# Fitting an antibody Fv to an ASCH domain

A methionine on a short helical stretch of the target offers a flexible, greasy side chain, and the starting antibody gathers several heavy-chain residues around it. The target is an ASCH domain-containing protein from Symbiodiniaceae, and the binder is an Fv with a heavy chain (HC) and a light chain (LC). All structures and binding effects here are model predictions, not experimental findings.

Target sequence: MASLEPAAARKVRIPYLDFAEDFIKVIQNGEKKATTRCPGPKDTDVTSDLEAIMVQGWALAVCQAKAFALLAFDRVETRKFADIDDGLAQIEGMTQGAELQSALLRFYPDVSPEDEVVVLHFHLLKTISE

Starting Fv: VH: EVQLQQSGPVLVKPGASVKISCKASGYFSNILGMHWVRQSNGKSLEWIGRIVLLLGTTSYKHNFKDKASLTVDKSSSTAYMELHSLTSEDSAVYYCARQLYDYWGQGTTLTVSS VL: QAVVTQESALTTSPGETVTLTCRSSTGAVTDDYLINWVQEKPDHLFTGLIAGFGYRLPGVPARFSGSLIGDKAALTITGAQTEDEAIYFCALYNLDPLVFGGGTKLTVL

Predicted starting complex, target first:
């Protein structure tokens, strides 16, 4: 597992989470309160950020390398990809579980129904404008 | 709200091992990372290590690498720190604290006395 | 190994502004460091005040603020109150996973 120190420097690496532009407003409104990620062998950079987030308890939400919010993380859960349901989709700012599953397949095309996904539950600490 | 309840005070002889518990009330999923810190008689705080509850991964300050072992039991919502090969220099109050350091356990006093 | 240094003791009076500092032996503290401030009250009661540099944790009175002053991290109490008498620790992540300062005993007379 990756350490807390950044690979290129000894400074603490501030954990970031990338979001699509469509999620900026719903995160800033408090309507989107979770994000689902597929860690481990399928995405080593995501695994590194998740560990740092869990150690530190916060992350900058970014879109195209520009921060738009500071998030604090309240809890974490795991579930199988197949068990993603409408309830989780709604917490993520969508409507249906199938919609969330389709979005995840675009980022993780090799995910299978039995693979574990990580759901990070968060709340907005601060909006970052501009 | 998170509350962290630690096991009671311990008096042991040099060379012993001890296991200190830290039980979360409410939802254990509110604990992403558990840190362990000790406070010596001089009032200084010393970070020992941390465990990421979901992943089970640990990291220790170098001088505690062979002194402390961190584990978690998800079914009982309890984190543990085992301390080995105790000497009188290990006498301190030991704390668990979650990520952000906003909530701390009440402390466990360890006295190592010959 | 890095050493984090704080004033050992400071004395203030109710209503006054007091600033506690936190210095690293490895160099200047910058605004991209993770800097936490915690308060210890009697009977080992620890409470988080500031996380991540200047973020005031929920429930912490507005009189507490985190900042930089020169090359040091600072905790400022604007309008100190008698219940602020406590020991204050800073912690810096970037020096070893986490390094605490020696703590500042604040007396409010």
């Amino acid at each position: 597992m990756a350490s807390l120190e950044p690979a290129a420097a000894r400074k603490v690496r501030i954990p970031y989470l990338d979001f699509a532009e469509d999620f900026i407003k719903v995160i800033q409104n408090g309507e989107k309160k979770a994000t689902t990620r597929c860690p481990g062998p399928k995405d080593t950079d995501v695994t590194s950020d998740l560990e740092a987030i869990m150690v530190q308890g916060w992350a900058l939400a970014v879109c195209q390398a520009k921060a738009f919010a500071l998030l604090a993380f309240d809890r974490v859960e795991t579930r199988k990809f197949a068990d993603i349901d409408d309830g989780l989709a709604q917490i993520e700012g969508m409507t249906q579980g199938a919609e969330l599953q389709s979005a995840l397949l675009r980022f993780y095309p090799d995910v299978s129904p039995e693979d574990e996904v990580v759901v990070l539950h968060f709340h907005l600490l601060k909006t970052i404008s501009e | 709200e998170v509350q962290l309840q630690q096991s009671g005070p311990v008096l042991v002889k040099p060379g012993a091992s001890v296991k200190i518990s830290c039980k979360a009330s409410g939802y254990f999923s509110n604990i992403l990372g558990m840190h362990w810190v000790r406070q010596s008689n001089g009032k200084s705080l010393e970070w020992i290590g941390r465990i990421v509850l979901l992943l089970g991964t640990t990291s220790y300050k170098h001088n505690f690498k062979d002194k402390a072992s961190l584990t978690v039991d998800k079914s009982s919502s309890t984190a543990y720190m085992e301390l080995h090969s105790l000497t009188s220099e290990d006498s301190a109050v030991y704390y668990c604290a979650r990520q952000l350091y906003d909530y701390w356990g009440q402390g466990t006093t360890l006295t190592v006395s010959s | 190994q890095a050493v984090v240094t704080q004033e050992s003791a400071l004395t203030t009076s109710p209503g006054e502004t007091v600033t506690l500092t936190c210095r690293s032996s490895t160099g200047a503290v910058t605004d991209d460091y993770l800097i936490n401030w915690v308060q210890e009250k009697p009977d080992h009661l620890f409470t988080g005040l500031i996380a991540g540099f200047g973020y005031r944790l929920p429930g912490v009175p507005a009189r507490f603020s985190g900042s930089l002053i020169g090359d040091k991290a600072a905790l400022t109490i604007t309008g100190a109150q008698t219940e602020d008498e406590a020991i204050y620790f800073c912690a810096l992540y970037n020096l070893d996973p986490l390094v605490f300062g020696g703590g500042t005993k604040l007396t409010v007379l």

Numbering runs sequentially along each chain rather than following an antibody scheme. The methionine is target M54. The HC also meets target E51, V55, R75 and V76, while the LC faces target K11, V12, W58 and L125. Each trial is compared with the parent sequence, meaning the best design up to that point.

## CDR-H1 and the light-chain loops

How does the HC L32I variant fare against the target compared with the parent sequence?

Result: It is predicted to fare far worse. HC L32, in CDR-H1, rests against target M54 and R75, but with isoleucine the complex has no reliable modelled arrangement. The two residues are isomers, so the likely problem is shape: isoleucine branches right next to the backbone.

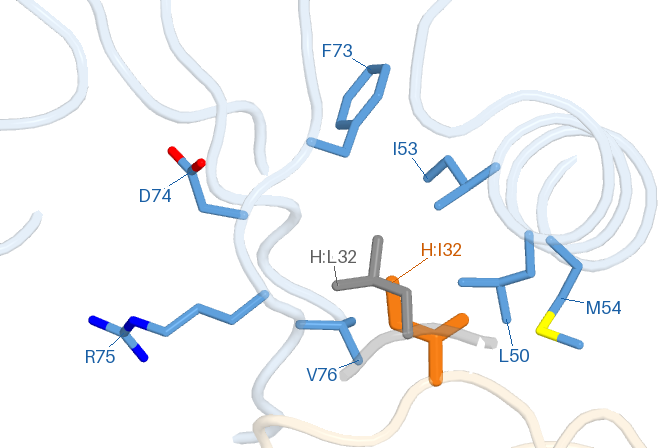
HC L32I near target M54, F73, R75 and V76, with the old side chain gray, the new one orange and target residues blue. Only one of the repeated predictions is pictured each time, with dashes for its possible hydrogen bonds; the discussion ignores those that don't recur across predictions.

Is LC G52R + Y93T bad news for binding?

Result: Yes, predicted binding is weaker. In CDR-L2, glycine only grazes target W58, whereas arginine lies against Q56 and W58 and hydrogen-bonds to the Q56 backbone. In CDR-L3, threonine gives up the tyrosine's contact with target V12. That loss may outweigh the new bond, but the substitutions are not tested separately.

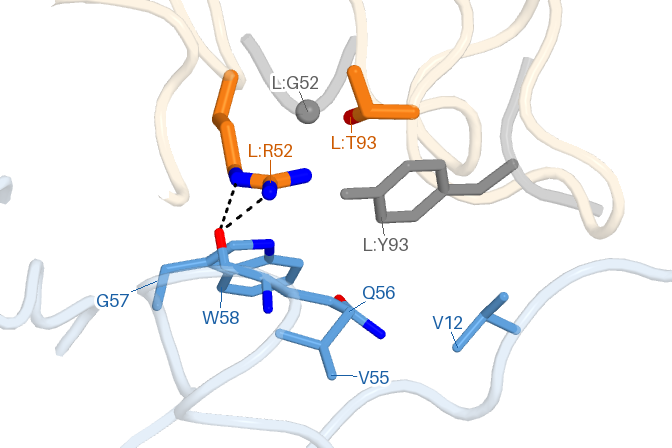
LC G52R + Y93T with target V12, V55, Q56, G57 and W58.

Is binding worse or better with HC L32V?

Result: Far worse, by prediction. Leucine's contacts with target M54 and R75 again give way to an uncertain binding arrangement. Valine shares isoleucine's early branch and is shorter, which suggests that being hydrophobic is not enough here.

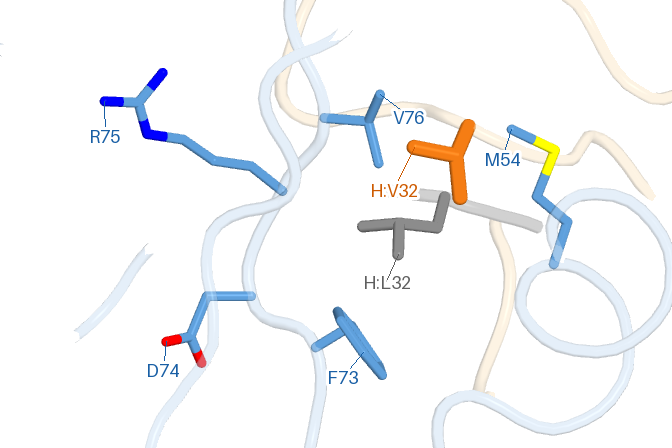
HC L32V beside target M54, F73, D74, R75 and V76.

## The heavy chain along the helix and strand

How does HC L55F compare with the parent sequence?

Result: It fares better in the model. Leucine at this CDR-H2 position touches target E51, while phenylalanine also reaches T47 and L50. The broad ring probably covers more of the helical surface. HC T57 settles against E51 too, and the gain comes despite a lost salt bridge between HC R50 and E51. HC L55F joins the parent sequence.

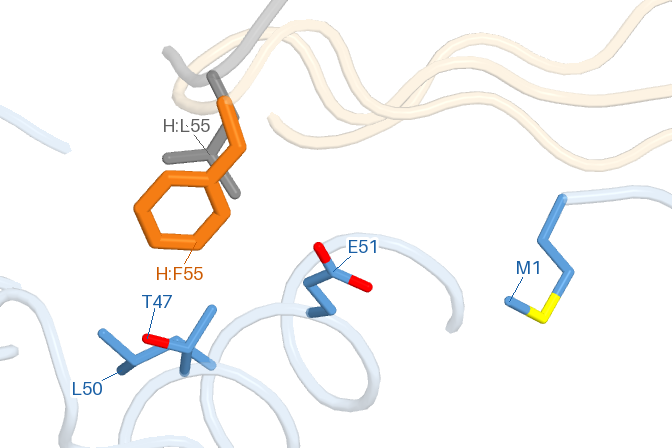
HC L55F with target T47, L50 and E51.

Does HC F28Y spell trouble for binding?

Result: Yes, binding is predicted to weaken. Neither ring makes lasting contact with the target from this CDR-H1 position, and the only change elsewhere is that LC Y93 picks up target Q56. The contacts do not explain the decline.

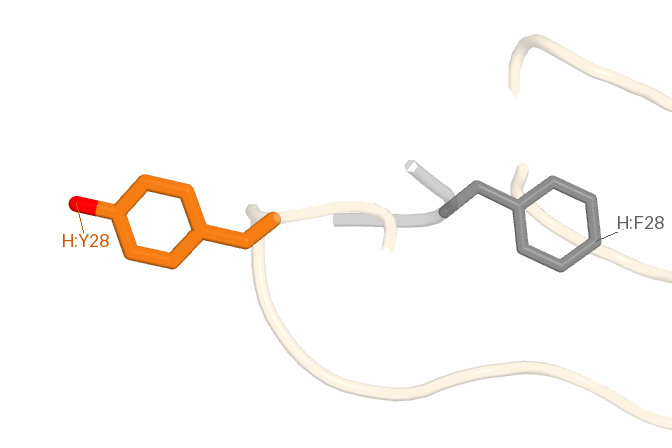
HC F28Y, with the old binder laid onto the new pose and no target residue close enough to draw.

Does binding get worse or better with HC F28Y + L54Y?

Result: The prediction is worse. HC Y28 only brushes target D74. In CDR-H2, tyrosine keeps the leucine's contacts with target M54 and V118 and adds V76 and T78. However, the backbone hydrogen bond from HC S29 to target V76 disappears, as does the contact of LC Y93 with target V12. Since F28Y is unfavorable alone, the effect of L54Y remains unclear.

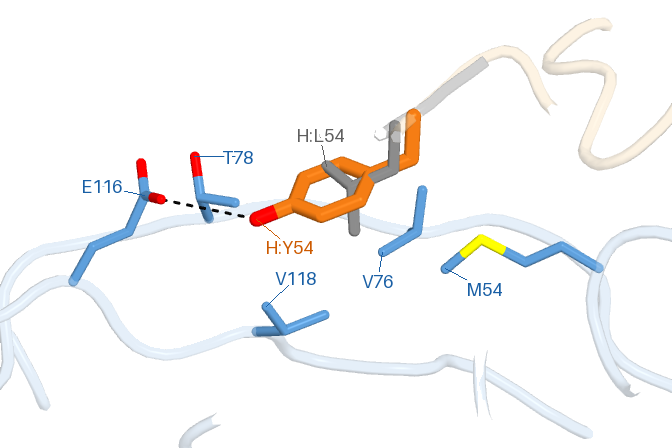
HC L54Y among target M54, V76, T78, E116 and V118.

## The light chain at the strand surface

How does the LC Y55W variant fare?

Result: About equally, in the prediction. Tyrosine in CDR-L2 leans on target L125, while tryptophan meets W58 and L70 instead. LC F53 loses its own contact with L70, and the salt bridge from HC R50 to target E51 returns. The larger ring seems to trade one set of contacts for another, and the parent sequence stays.

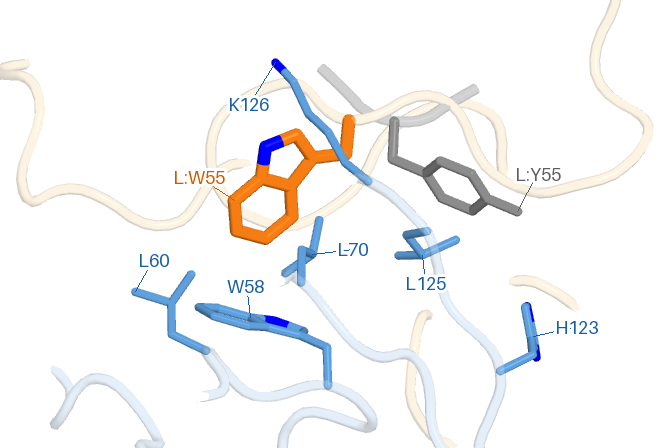
LC Y55W near target W58, L60, L70, H123 and L125.

## The loops around target M54

Is HC I31G + L54Y + LC Y93W bad news for binding?

Result: Yes, predicted binding is far worse. In the parent sequence, HC I31 in CDR-H1 has no persistent target contact, HC L54 touches target M54 and V118, and LC Y93 touches target V12. The variant cannot be placed on the target with confidence, so there are no new contacts to interpret and no single substitution to blame.

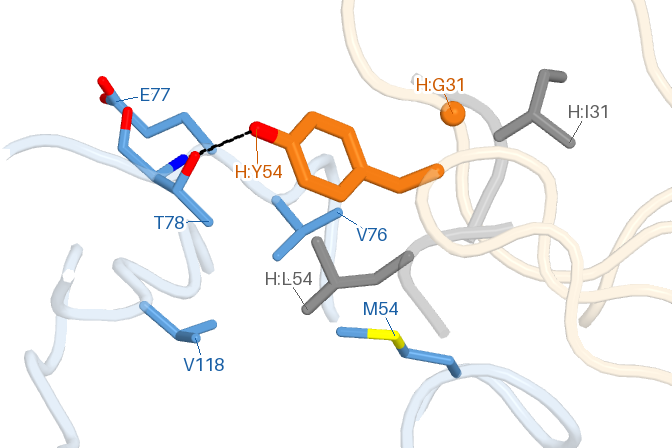
HC I31G + L54Y with target M54, V76, T78 and V118.

Is binding worse or better with HC I31G + L32A + LC L34I?

Result: Far worse, as modelled. HC G31 skims target M54 and V76. Alanine gives up the leucine's hold on target M54, F73 and R75 and hardly reaches V76. In CDR-L1, isoleucine fits against target Q56 and W58, where leucine only grazed V12.

The Fv shifts and gains contacts elsewhere, including a salt bridge from LC D32 to target K11. But HC S29 and H35 lose their hydrogen bonds to the backbones of target V76 and V55. A plausible reading is that trimming CDR-H1 unseats the heavy chain.

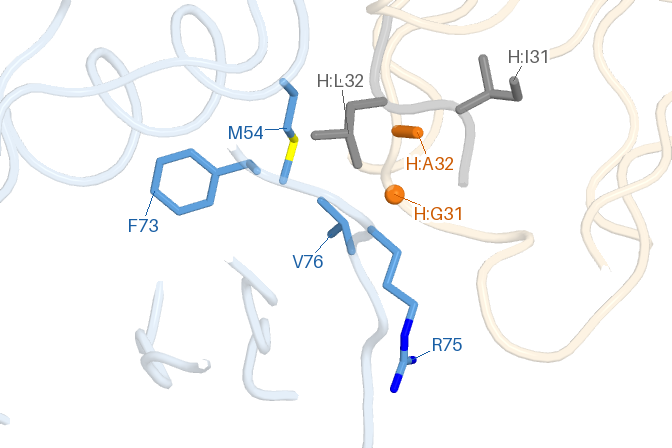
HC I31G + L32A beside target M54, F73, R75 and V76.

How does HC I31G + L54Y fare against the parent sequence?

Result: It is expected to fare far worse. Glycine lightly touches target D74 and V76, and tyrosine again extends the leucine's reach to V76 and T78. The backbone bond with target V76 passes from HC S29 to N30, while HC G33 and H35 lose their bonds to target M54 and V55.

Every variant carrying I31G falls sharply, hinting that the isoleucine supports the loop's shape and glycine loosens it. I31G is never tested alone, though.

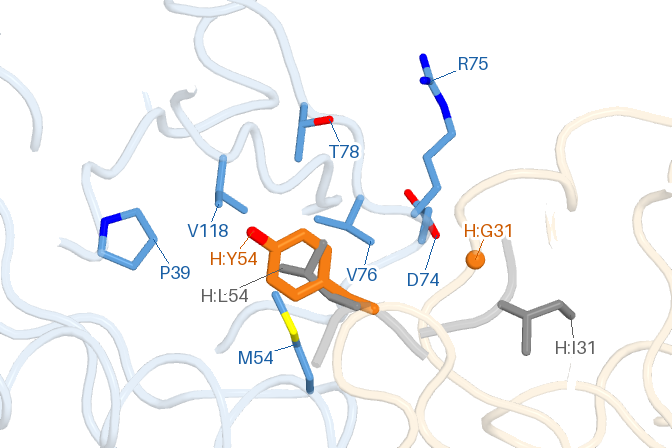
HC I31G + L54Y with target M54, D74, R75, V76, T78 and V118.

Is HC G33A bad news for binding?

Result: No, it is predicted to be good news. Glycine in CDR-H1 makes a backbone hydrogen bond with target M54, while alanine only lightly touches M54 and V55. HC H35 loses its packing against V55, and HC R50 regains its salt bridge with target E51. These contacts do not clearly explain the gain; the methyl group may steady the loop by restricting its backbone. HC G33A is carried forward.

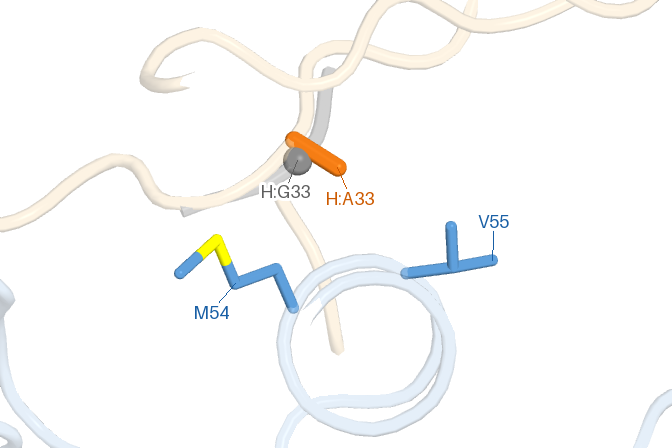
HC G33A next to target M54 and V55.

Is binding worse or better with HC L32G + R98P + LC P97D?

Result: Worse, according to the model. Glycine retains only a faint touch on target M54 and F73, where leucine nestles against both and R75. In CDR-H3, proline removes the arginine's glancing contact with target D74. LC position 97, in CDR-L3, makes no stable target contact either way.

HC H35 also loses its bond to target V55, and HC Q99 leaves target G57. Losing the leucine is a likely contributor, though moving prolines into and out of loops could matter too.

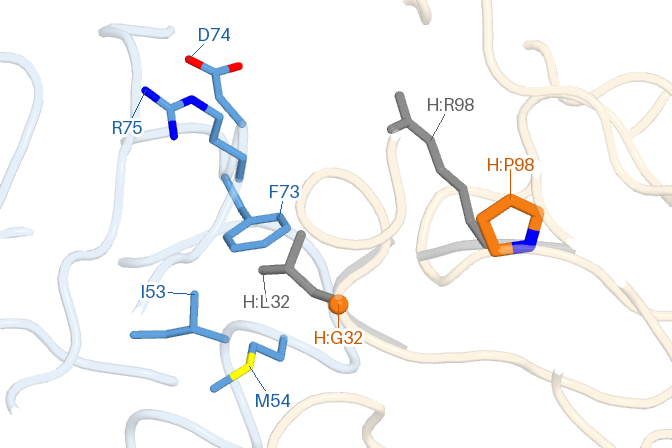
HC L32G + R98P near target M54, F73, D74 and R75.

## The light chain around target V12 and W58

How does the LC Y55F + Y93W variant fare?

Result: It fares better in the prediction. In the current parent sequence, LC Y55 hydrogen-bonds to target H123 and touches L125. Phenylalanine gives up that bond but contacts W58, L70 and L125, a hydrophobic surface suited to a plain ring. LC Y93 by now only brushes target V55 and Q56, whereas tryptophan sits against both and V12.

Nearby, LC F53 moves from target L70 to L60, and LC P58 meets target L125. Better nonpolar coverage probably explains the gain, although the credit cannot be divided. Both substitutions enter the parent sequence.

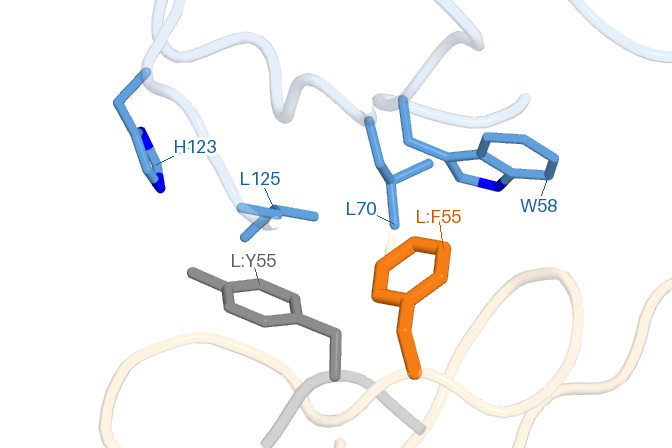
LC Y55F with target W58, L70, H123 and L125.

Does LC L34I + F53M + N94T hurt binding?

Result: No, predicted binding improves. Isoleucine in CDR-L1 extends the leucine's contact with target W58 to V12, I14 and Q56. Methionine in CDR-L2 keeps the phenylalanine's partners, target I14, W58 and L60. Threonine in CDR-L3, like the asparagine before it, only skims the loop around target R10 and V12.

LC W93 gains a backbone hydrogen bond with target V12, LC Y33 meets target K11 and HC Q99 meets target Q56, while LC P58 leaves target L125. The light chain appears to sit more snugly, but no substitution is isolated. All three are kept.

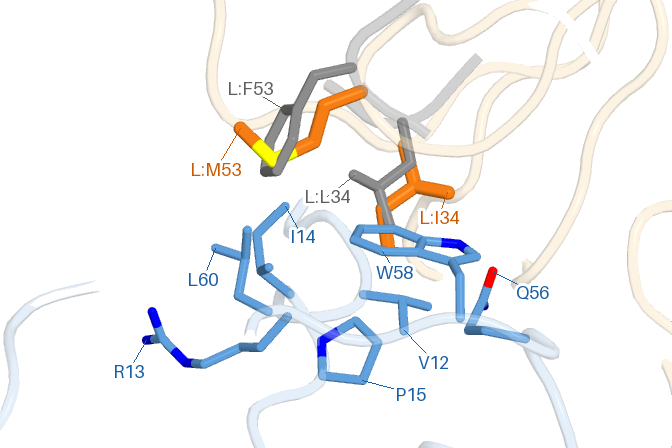
LC L34I + F53M among target V12, I14, Q56, W58 and L60.

## The assembled interface

The best design overall carries HC G33A + L55F and LC L34I + F53M + Y55F + Y93W + N94T. It is predicted to bind far better than the starting Fv, with a confidently modelled interface.

Final Fv: VH: EVQLQQSGPVLVKPGASVKISCKASGYFSNILAMHWVRQSNGKSLEWIGRIVLLFGTTSYKHNFKDKASLTVDKSSSTAYMELHSLTSEDSAVYYCARQLYDYWGQGTTLTVSS VL: QAVVTQESALTTSPGETVTLTCRSSTGAVTDDYIINWVQEKPDHLFTGLIAGMGFRLPGVPARFSGSLIGDKAALTITGAQTEDEAIYFCALWTLDPLVFGGGTKLTVL

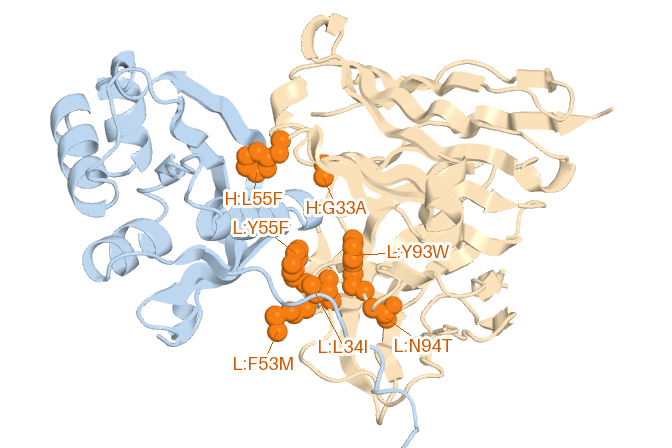
The final complex, with the target pale blue, the binder pale orange and side chains that differ from the start as orange spheres.

## What this target wants

On the heavy chain, the predictions favor leucine at 32 against target M54, F73 and R75, alanine at 33 beside V55, and phenylalanine at 55 over T47, L50 and E51. Polar partners frame this packing: HC R50 and T57 engage target E51, while HC H35 and L100 hydrogen-bond to the backbone at target V55 and Q56.

On the light chain, they favor hydrophobic coverage of the surface from target V12 and I14 across W58 to L70 and L125. LC I34, M53, F55 and W93 supply it, although their support comes from combinations. The acidic LC D32 pairs with target K11.

The predictions argue against β-branched residues at HC 32 and tyrosine at HC 28. Combinations that shrink HC 32, put glycine at HC 31, put tyrosine at HC 54, or pair LC R52 with T93 are also disfavored. Added contacts look most promising when CDR-H1 keeps its shape and its seat beside target M54.